The starting design is a 77-residue, three-helix minibinder set against a MerR family transcriptional regulator.

Target: MSHQGAHDADQPLRGYRGLAKGVTRRAPSDTSLSLDKPIYTISVASEILQTHPRTLMMYEHLGLVVPKRTSTNRRRFSQRDIRKLQAIQTLTRQHGVNLNGARYVLRLLRILVDNGLSAPPELRDLDVKELDV

Starting design: MSREREMDEVLRKLMRYAEKFLEEGGPGVNELIARVLRSVVEQIADMLKTGDDPEALEKARKLVEEIMRELKRLLRR

Modelled complex:
């Protein structure tokens, strides 16, 4: 039994259920705040990353990510945290480096990108611009 | 010391640290890491050769210092 919004408008695509109040578009959100907002529980982060929660705890213990903690000491990962861990997974799973090797590669790639230089071809799919490496 | 000789010295230092990293990395260094590091060194060398103006040279020198600092940190020396 979930709440639904109430709304209307004049050309929406509408049903009358969840009727919006007639605004078809909002102002753009600030993407930078969205990346650092600590919103994902360890369960959700584990599902997104297709890994076990214990693996995420190990990554935190090793300092690969530092998720925020709630007042009840529960982990919350940001989108930036998720992207960093996805990049680490690509390096470990697809390129056979260990976790220390993934650290080395991410730092070197970040230095290249920050200075307007090119990543090697096999790593151009990794987006390191927004990562905290 | 001329700028050319100063730049050659900086490049030699970078290459020496990169070689040390590849030798001392042991089991943690694989072909991907070596290829990435060589790509970094090559692109910095090209930047130094094609950037004869003083601002490009200073940028390249700061970049080499940053990379050497990171390699030293990763080698724990």
């Amino acid at each position: 039994m979930s709440h639904q919004g109430a709304h209307d408008a004049d050309q929406p695509l509408r049903g009358y259920r969840g009727l919006a109040k007639g605004v078809t578009r909002r102002a753009p959100s600030d993407t930078s705040l969205s990346l650092d907002k600590p919103i994902y529980t360890i369960s959700v982060a584990s599902e997104i990353l297709q890994t076990h929660p214990r693996t995420l705890m190990m990554y935190e213990h090793l300092g690969l990510v530092v998720p925020k903690r709630t007042s009840t000491n529960r982990r919350r990962f940001s989108q930036r945290d998720i992207r960093k861990l996805q990049a680490i997974q690509t390096l470990t799973r697809q390129h056979g480096v260990n976790l220390n090797g993934a650290r080395y590669v991410l730092r070197l790639l970040r230095i290249l990108v920050d200075n307007g230089l090119s990543a090697p071809p096999e790593l151009r799919d990794l987006d390191v611009k927004e990562l905290d490496v | 010391m001329s700028r050319e000789r100063e730049m050659d010295e900086v490049l030699r230092k970078l290459m020496r640290y990169a070689e040390k990293f590849l030798e001392e990395g042991g089991p943690g260094v694989n072909e991907l890491i070596a290829r990435v590091l060589r790509s970094v060194v090559e692109q910095i060398a090209d930047m130094l050769k094609t950037g004869d103006d003083p601002e490009a040279l200073e940028k390249a020198r700061k970049l080499v210092e940053e990379i050497m600092r990171e390699l030293k940190r990763l080698l724990r020396r």

Helix 2 of the binder lays L32, I33, V36, L37 and V40 along a largely hydrophobic target surface that includes V97, L108, L112 and L123. Its R35 forms a salt bridge with the target's E122, and Q43 hydrogen-bonds to the backbone of S118. Helix 3 runs past the target's N115, I111, R107 and Y104, and helix 1 reaches Y104 through F21. Throughout, residues numbered above 77 belong to the target.

All the structures and outcomes here come from computation, with no laboratory measurement behind them. Each candidate is compared with the parent sequence, the best design up to that point.

## Candidate 1

What happens when helix 1 receives F21L?

Prediction: The candidate ranks lower and is set aside. Both side chains rest against the target's Y104, but leucine is smaller and has no ring, so it probably offers the tyrosine a poorer surface.

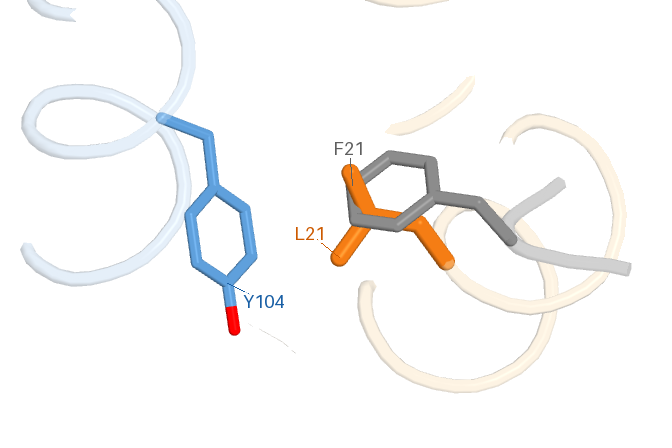
F21L beside Y104, with the old side chain in gray, the new one in orange and the target in blue. Here and below, any dashes link polar atoms that lie close in one sampled model; the text follows the consensus of the predictions, so the two can differ.

## Candidate 2

How do R35L and V36I fare together on helix 2?

Prediction: The pair ranks higher and enters the parent sequence. V36 meets only the target's L108, whereas I36, one carbon larger, also reaches L109, L112, P120 and L123. L35 gives up the salt bridge to E122 but lies against that residue and P120. Elsewhere, binder E66 gains a hydrogen bond to N115, while I67 loosens from I111. Better filling of the hydrophobic pocket is a likely cause, though neither mutation is tested alone.

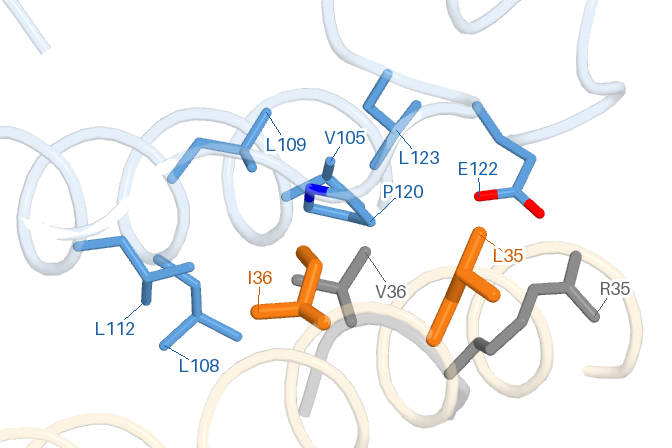
V36I and R35L among the target's L108, L109, L112, P120, E122 and L123.

## Candidate 3

What comes of E66D on helix 3, with R77A at the binder's end?

Prediction: The ranking hardly moves, so the parent sequence stays. The shorter D66 keeps contact with the target's I111 but loses the hydrogen bond to N115, which suggests that bond is dispensable. Position 77 only grazes the target either way.

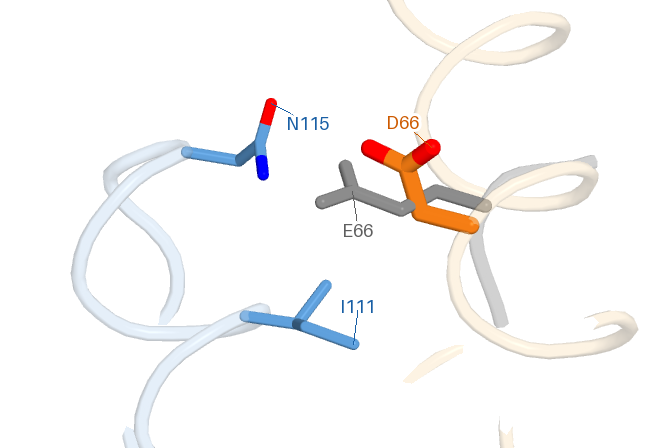
E66D next to the target's I111 and N115.

## Candidate 4

How does helix 3 take L63Y, I67M and L74S?

Prediction: This candidate ranks far lower and is dropped. In the parent sequence, L63 sits against the target's N115 and L117, I67 brushes L108, I111 and L112, and L74 covers Y104. The mutant has no reliable placement on the target. A bulky tyrosine or a small polar serine could spoil the packing, but the effects cannot be separated.

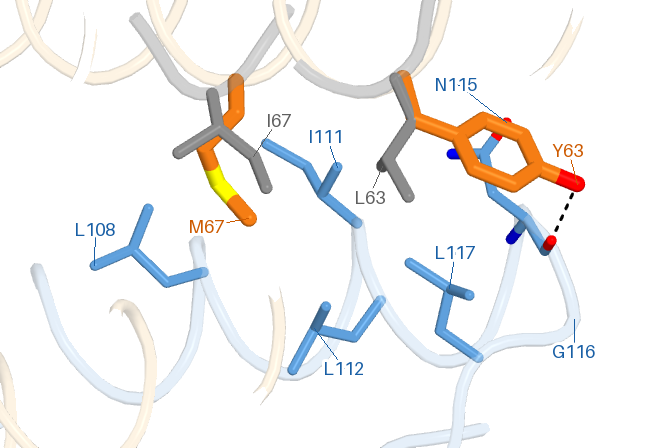
L63Y and I67M near the target's L108, I111, L112, N115 and L117.

## Candidate 5

Where do L35Y and I36V on helix 2, plus the terminal R77Q, leave the design?

Prediction: It ranks far lower, and none of the three is kept. Y35 preserves the contacts with the target's P120 and E122 and adds a hydrogen bond to E122, while Q77 loses a faint touch on Y104. Valine at 36 again reaches only L108. Leaving that pocket underfilled is a plausible cause, although the other mutations may contribute.

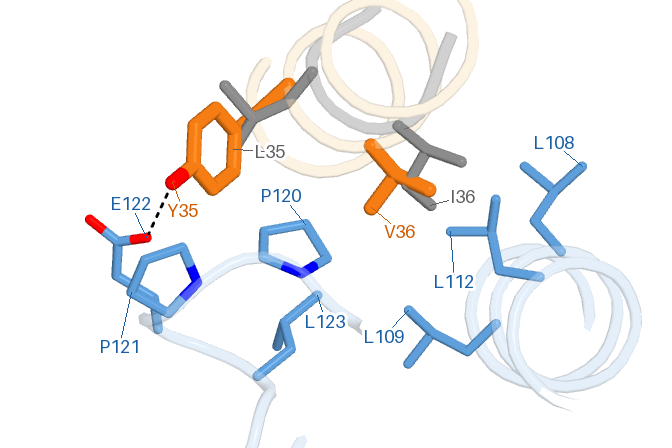
I36V and L35Y near the target's L108, L112, P120 and E122, with the old binder laid onto the new pose.

## Candidate 6

What follows from L35F and Q43Y on helix 2, with L74N on helix 3?

Prediction: The combination ranks far lower and is discarded. No dependable pose emerges, so the new contacts are unknown. The original residues meet the target at P120 and E122 (L35), L117 and S118 (Q43), and Y104 (L74). Tyrosine may be unable to reproduce glutamine's hydrogen bond to the S118 backbone, but any of the three could be responsible.

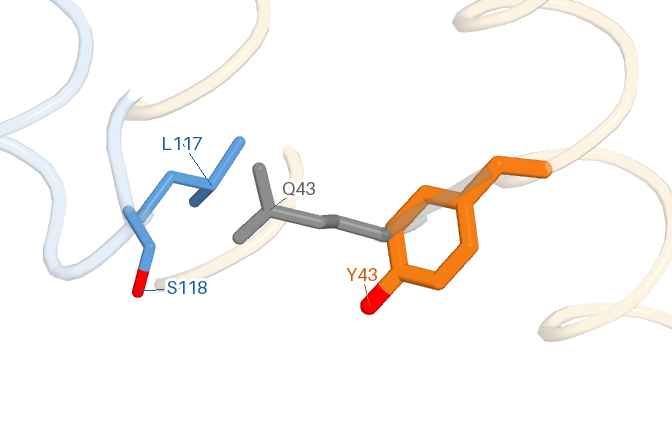
Q43Y by the target's L117 and S118, with the variant laid onto the earlier design's pose.

## Candidate 7

What do E66N and R73E do on helix 3?

Prediction: They rank lower than the parent sequence, which stands. E66 lies against the target's I111 and hydrogen-bonds to N115, while N66 just skims N115. Reversing the charge at 73 removes an apparent repulsion from the target's R107, yet E73 finds no lasting partner. A nearby opposite charge does not guarantee a salt bridge, and either mutation could account for the drop.

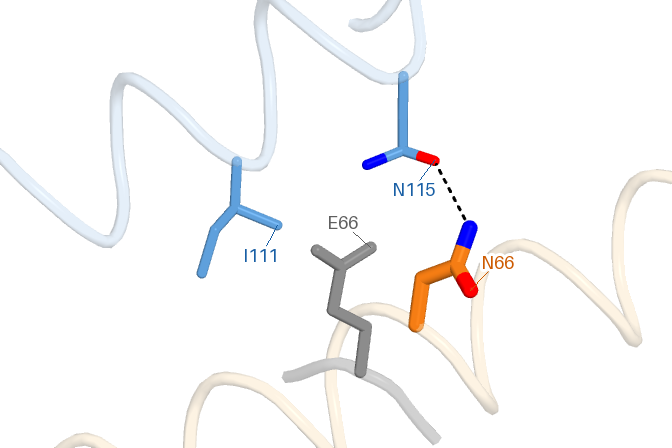
E66N alongside the target's I111 and N115.

## Candidate 8

How does the binder respond to L32I on helix 2, L74H on helix 3 and R77Y at the end?

Prediction: It ranks lower, so these mutations are left behind. Isoleucine, which branches closer to the backbone than leucine, keeps the target's H95, V105 and L123 but loses V97. H74 still meets Y104, with a more polar surface, and Y77 makes no consistent contact. A poorer fit at 32 or 74 may be the reason.

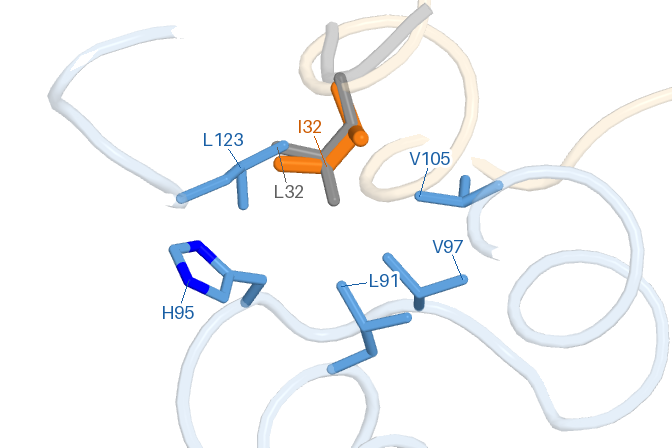
L32I among the target's L91, H95, V97, V105 and L123.

## Candidate 9

What is the effect of L63I alone, on helix 3?

Prediction: The candidate ranks higher and becomes the parent sequence. I63 touches the same target residues as leucine, N115 and L117, and one turn along the binder's helix, I67 regains its contact with I111. The different branching may let helix 3 settle more closely.

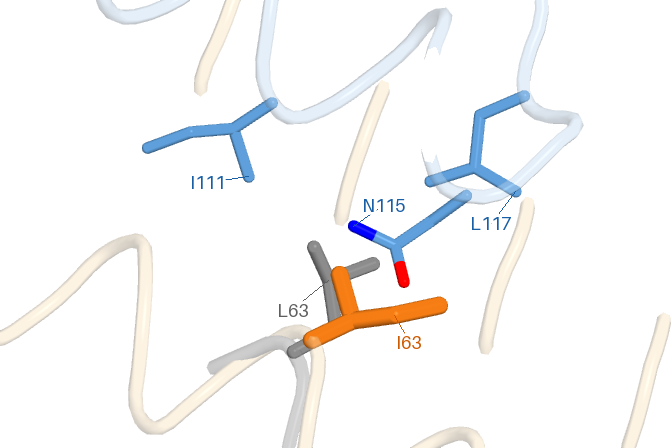
L63I with the target's I111, N115 and L117.

## Candidate 10

And the opposite exchange, I33L, on helix 2?

Prediction: This one ranks lower, and I33 stays. Either residue meets the target's L108. Binder L35 picks up contact with P120, but I67 slips off I111, hinting that a small change of shape here shifts the fit farther along the interface.

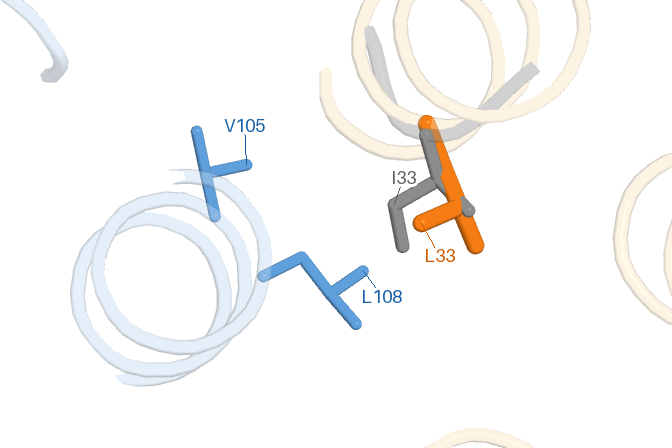
I33L beside the target's V105 and L108.

## Candidate 11

What results from I33M and Q43Y on helix 2, joined by L74T on helix 3?

Prediction: The set ranks far lower and is not adopted. The parent sequence uses these positions to meet the target's L108, L117, S118 and Y104, but the mutant's position is too uncertain to read contacts from. Like candidate 6, it combines Q43Y with a small polar residue at 74, so both changes are suspects and neither is isolated.

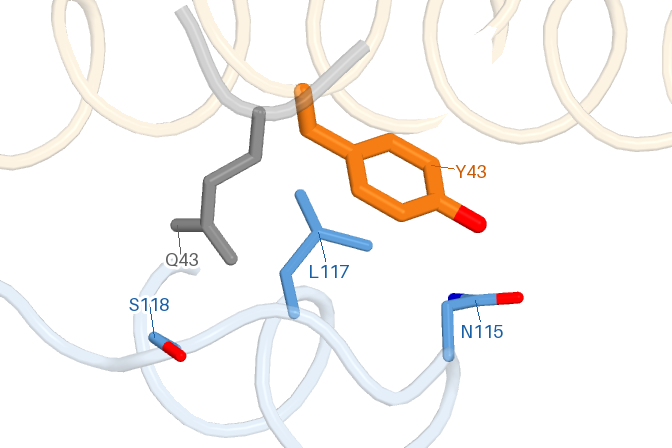
Q43Y near the target's N115, L117 and S118.

## Candidate 12

What does S39T do on helix 2?

Prediction: The two designs rank about level, and S39 is retained. Serine and threonine both touch the target's P120, which binder L35 now contacts as well. The extra methyl group seems to fit without adding much.

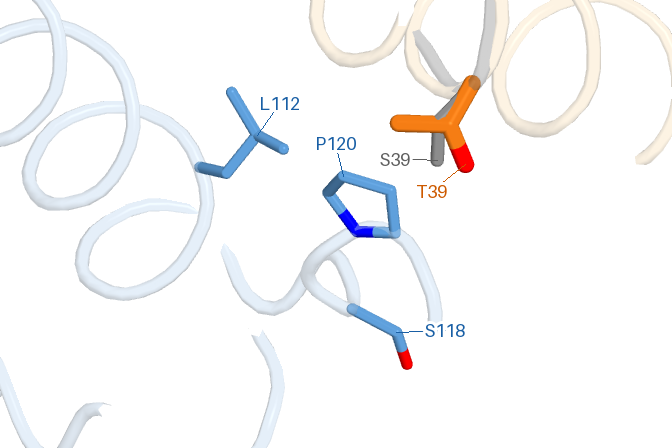
S39T by the target's L112, S118 and P120.

## Candidate 13

How does L32G on helix 2 compare?

Prediction: Glycine ranks lower, so leucine remains. L32 nestles against the target's H95, V105 and L123, whereas G32 only grazes the last two. Binder I36 gains contact with V105 and L74 gains a backbone hydrogen bond to Y104, but these apparently cannot replace the missing side chain. Glycine also tends to weaken helices.

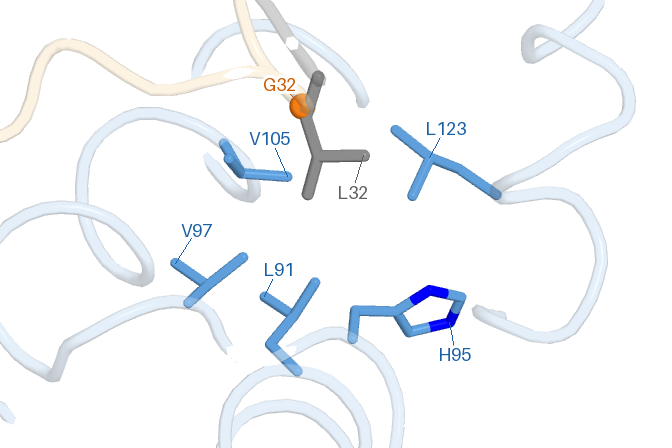
L32G amid the target's H95, V97, V105 and L123.

## Candidate 14

What about V29T, near the start of helix 2?

Prediction: The ranking is essentially unchanged, and the parent sequence keeps V29. Threonine holds the contact with the target's G101 and loses the one with V97. This edge of the interface appears to tolerate a hydroxyl in place of a methyl group.

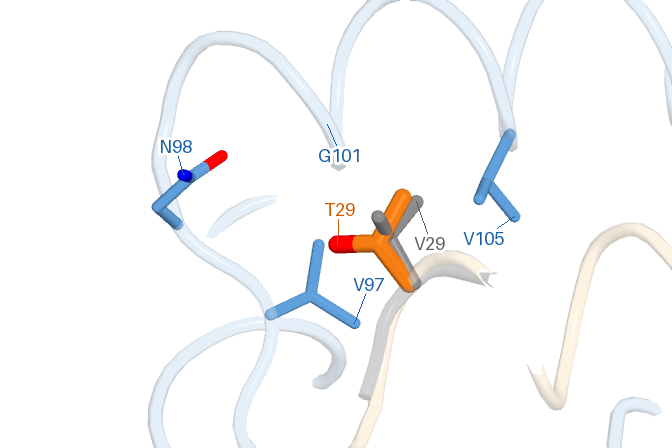
V29T close to the target's V97, N98, G101 and V105.

## Candidate 15

What happens with G26P in a loop, plus E66Q and E70V on helix 3?

Prediction: The trio ranks higher, and all three pass into the parent sequence. E70 lies against the target's L108 and I111, while V70 meets Y104 and L108, and binder I67 now contacts L108 too. Valine plausibly suits this nonpolar patch better than a charged group. Q66 keeps the I111 contact and the N115 hydrogen bond without the charge. Position 26 makes no regular target contact before or after, though proline may stiffen the loop. Each mutation's share is unknown.

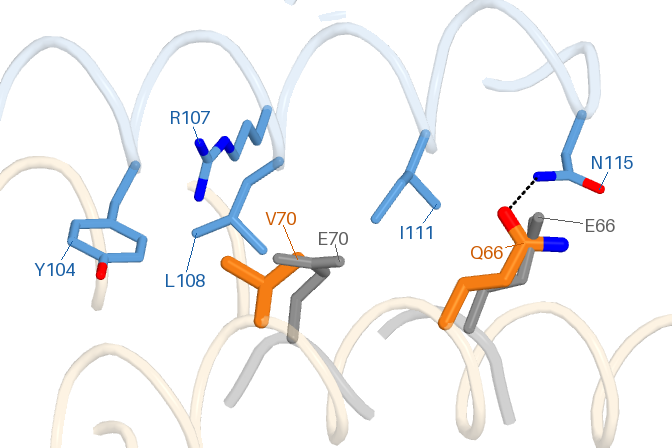
E70V and E66Q facing the target's Y104, R107, L108, I111 and N115.

## Candidate 16

How do L32Y and I36T play out on helix 2?

Prediction: Together they rank far lower and are rejected. Y32 retains the target's H95, V97 and L123 and adds a hydrogen bond to H95. T36, however, holds only L112, giving up L108, L109, P120 and L123, and binder V29 loses V97. A small polar residue probably fills the hydrophobic pocket poorly, though the tyrosine's bulk may also matter.

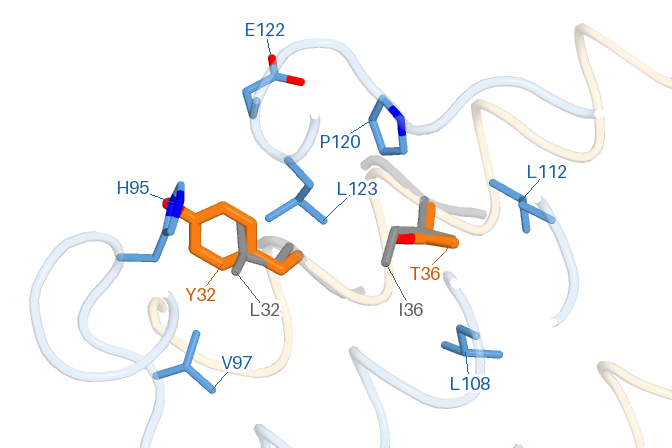
L32Y and I36T with the target's H95, V97, L108, L112, P120 and L123.

## Candidate 17

Where does L35K on helix 2, paired with Q66N on helix 3, land?

Prediction: It ranks about the same, leaving the parent sequence in place. K35 adds a salt bridge to the existing contact with the target's E122. N66 stays on I111 but loses its hydrogen bond to N115, and binder K59 loses its own to the N115 backbone. The gains and losses may cancel, or each may count for little.

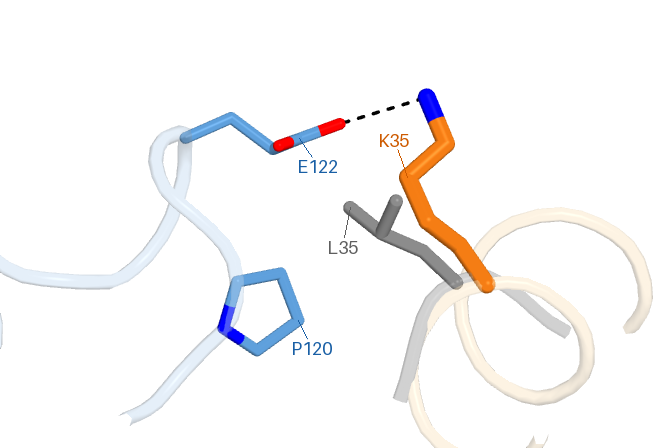
L35K next to the target's P120 and E122.

## Candidate 18

What do L32F and Q43F on helix 2 do alongside Q66M on helix 3?

Prediction: The candidate ranks far lower and is not carried forward. F32 touches the target's H95, V97 and L123, as leucine does. F43 and M66 stay on L117 and I111 respectively, but lose the hydrogen bonds to S118 and N115, and binder I63 leaves L117. Since candidates 3 and 17 tolerate losing the bond from position 66, the aromatic replacements are the likelier cause, though none is tested singly.

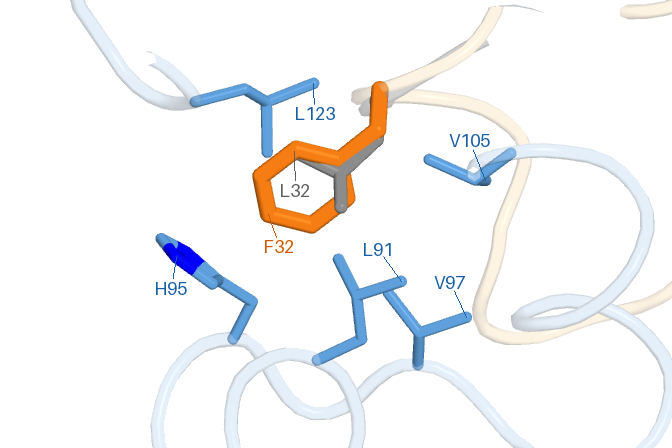
L32F among the target's L91, H95, V97, V105 and L123.

## What the target wants

The best design is candidate 15, which carries G26P, R35L, V36I, L63I, E66Q and E70V. It ranks far higher than the start, and its interface is predicted with confidence.

Final design: MSREREMDEVLRKLMRYAEKFLEEGPPGVNELIALILRSVVEQIADMLKTGDDPEALEKARKIVEQIMRVLKRLLRR

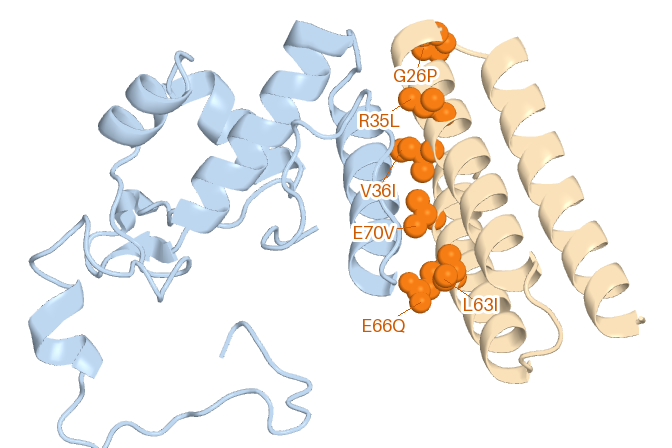
The whole final complex, with the target in pale blue, the binder in pale orange and the side chains that differ from the start as orange spheres.

The predictions favor a closely fitted aliphatic face. On helix 2, I36 fills the pocket formed by the target's L108, L109, L112, P120 and L123, flanked by L32 against H95, V97 and L123, I33 against L108, and V40 against L112. On helix 3, I63 meets N115 and L117, I67 and V70 cover L108, and V70 and L74 join F21 of helix 1 around Y104. Shape matters even between isomers: isoleucine is preferred to leucine at both 33 and 63.

Polar groups belong at the rim. Q43, with its hydrogen bond to the target's S118 backbone, looks worth keeping, while 29 and 39 accept threonine, 35 accepts lysine, and 66 tolerates several polar residues.

The predictions disfavor glycine at 32 and leucine at 21. On the less certain evidence of combined mutations, they also argue against smaller residues at 36, polar residues at 74, and aromatic rings at 32, 35, 43 or 63. An extra hydrogen bond is not expected to rescue a design that gives up the central hydrophobic packing.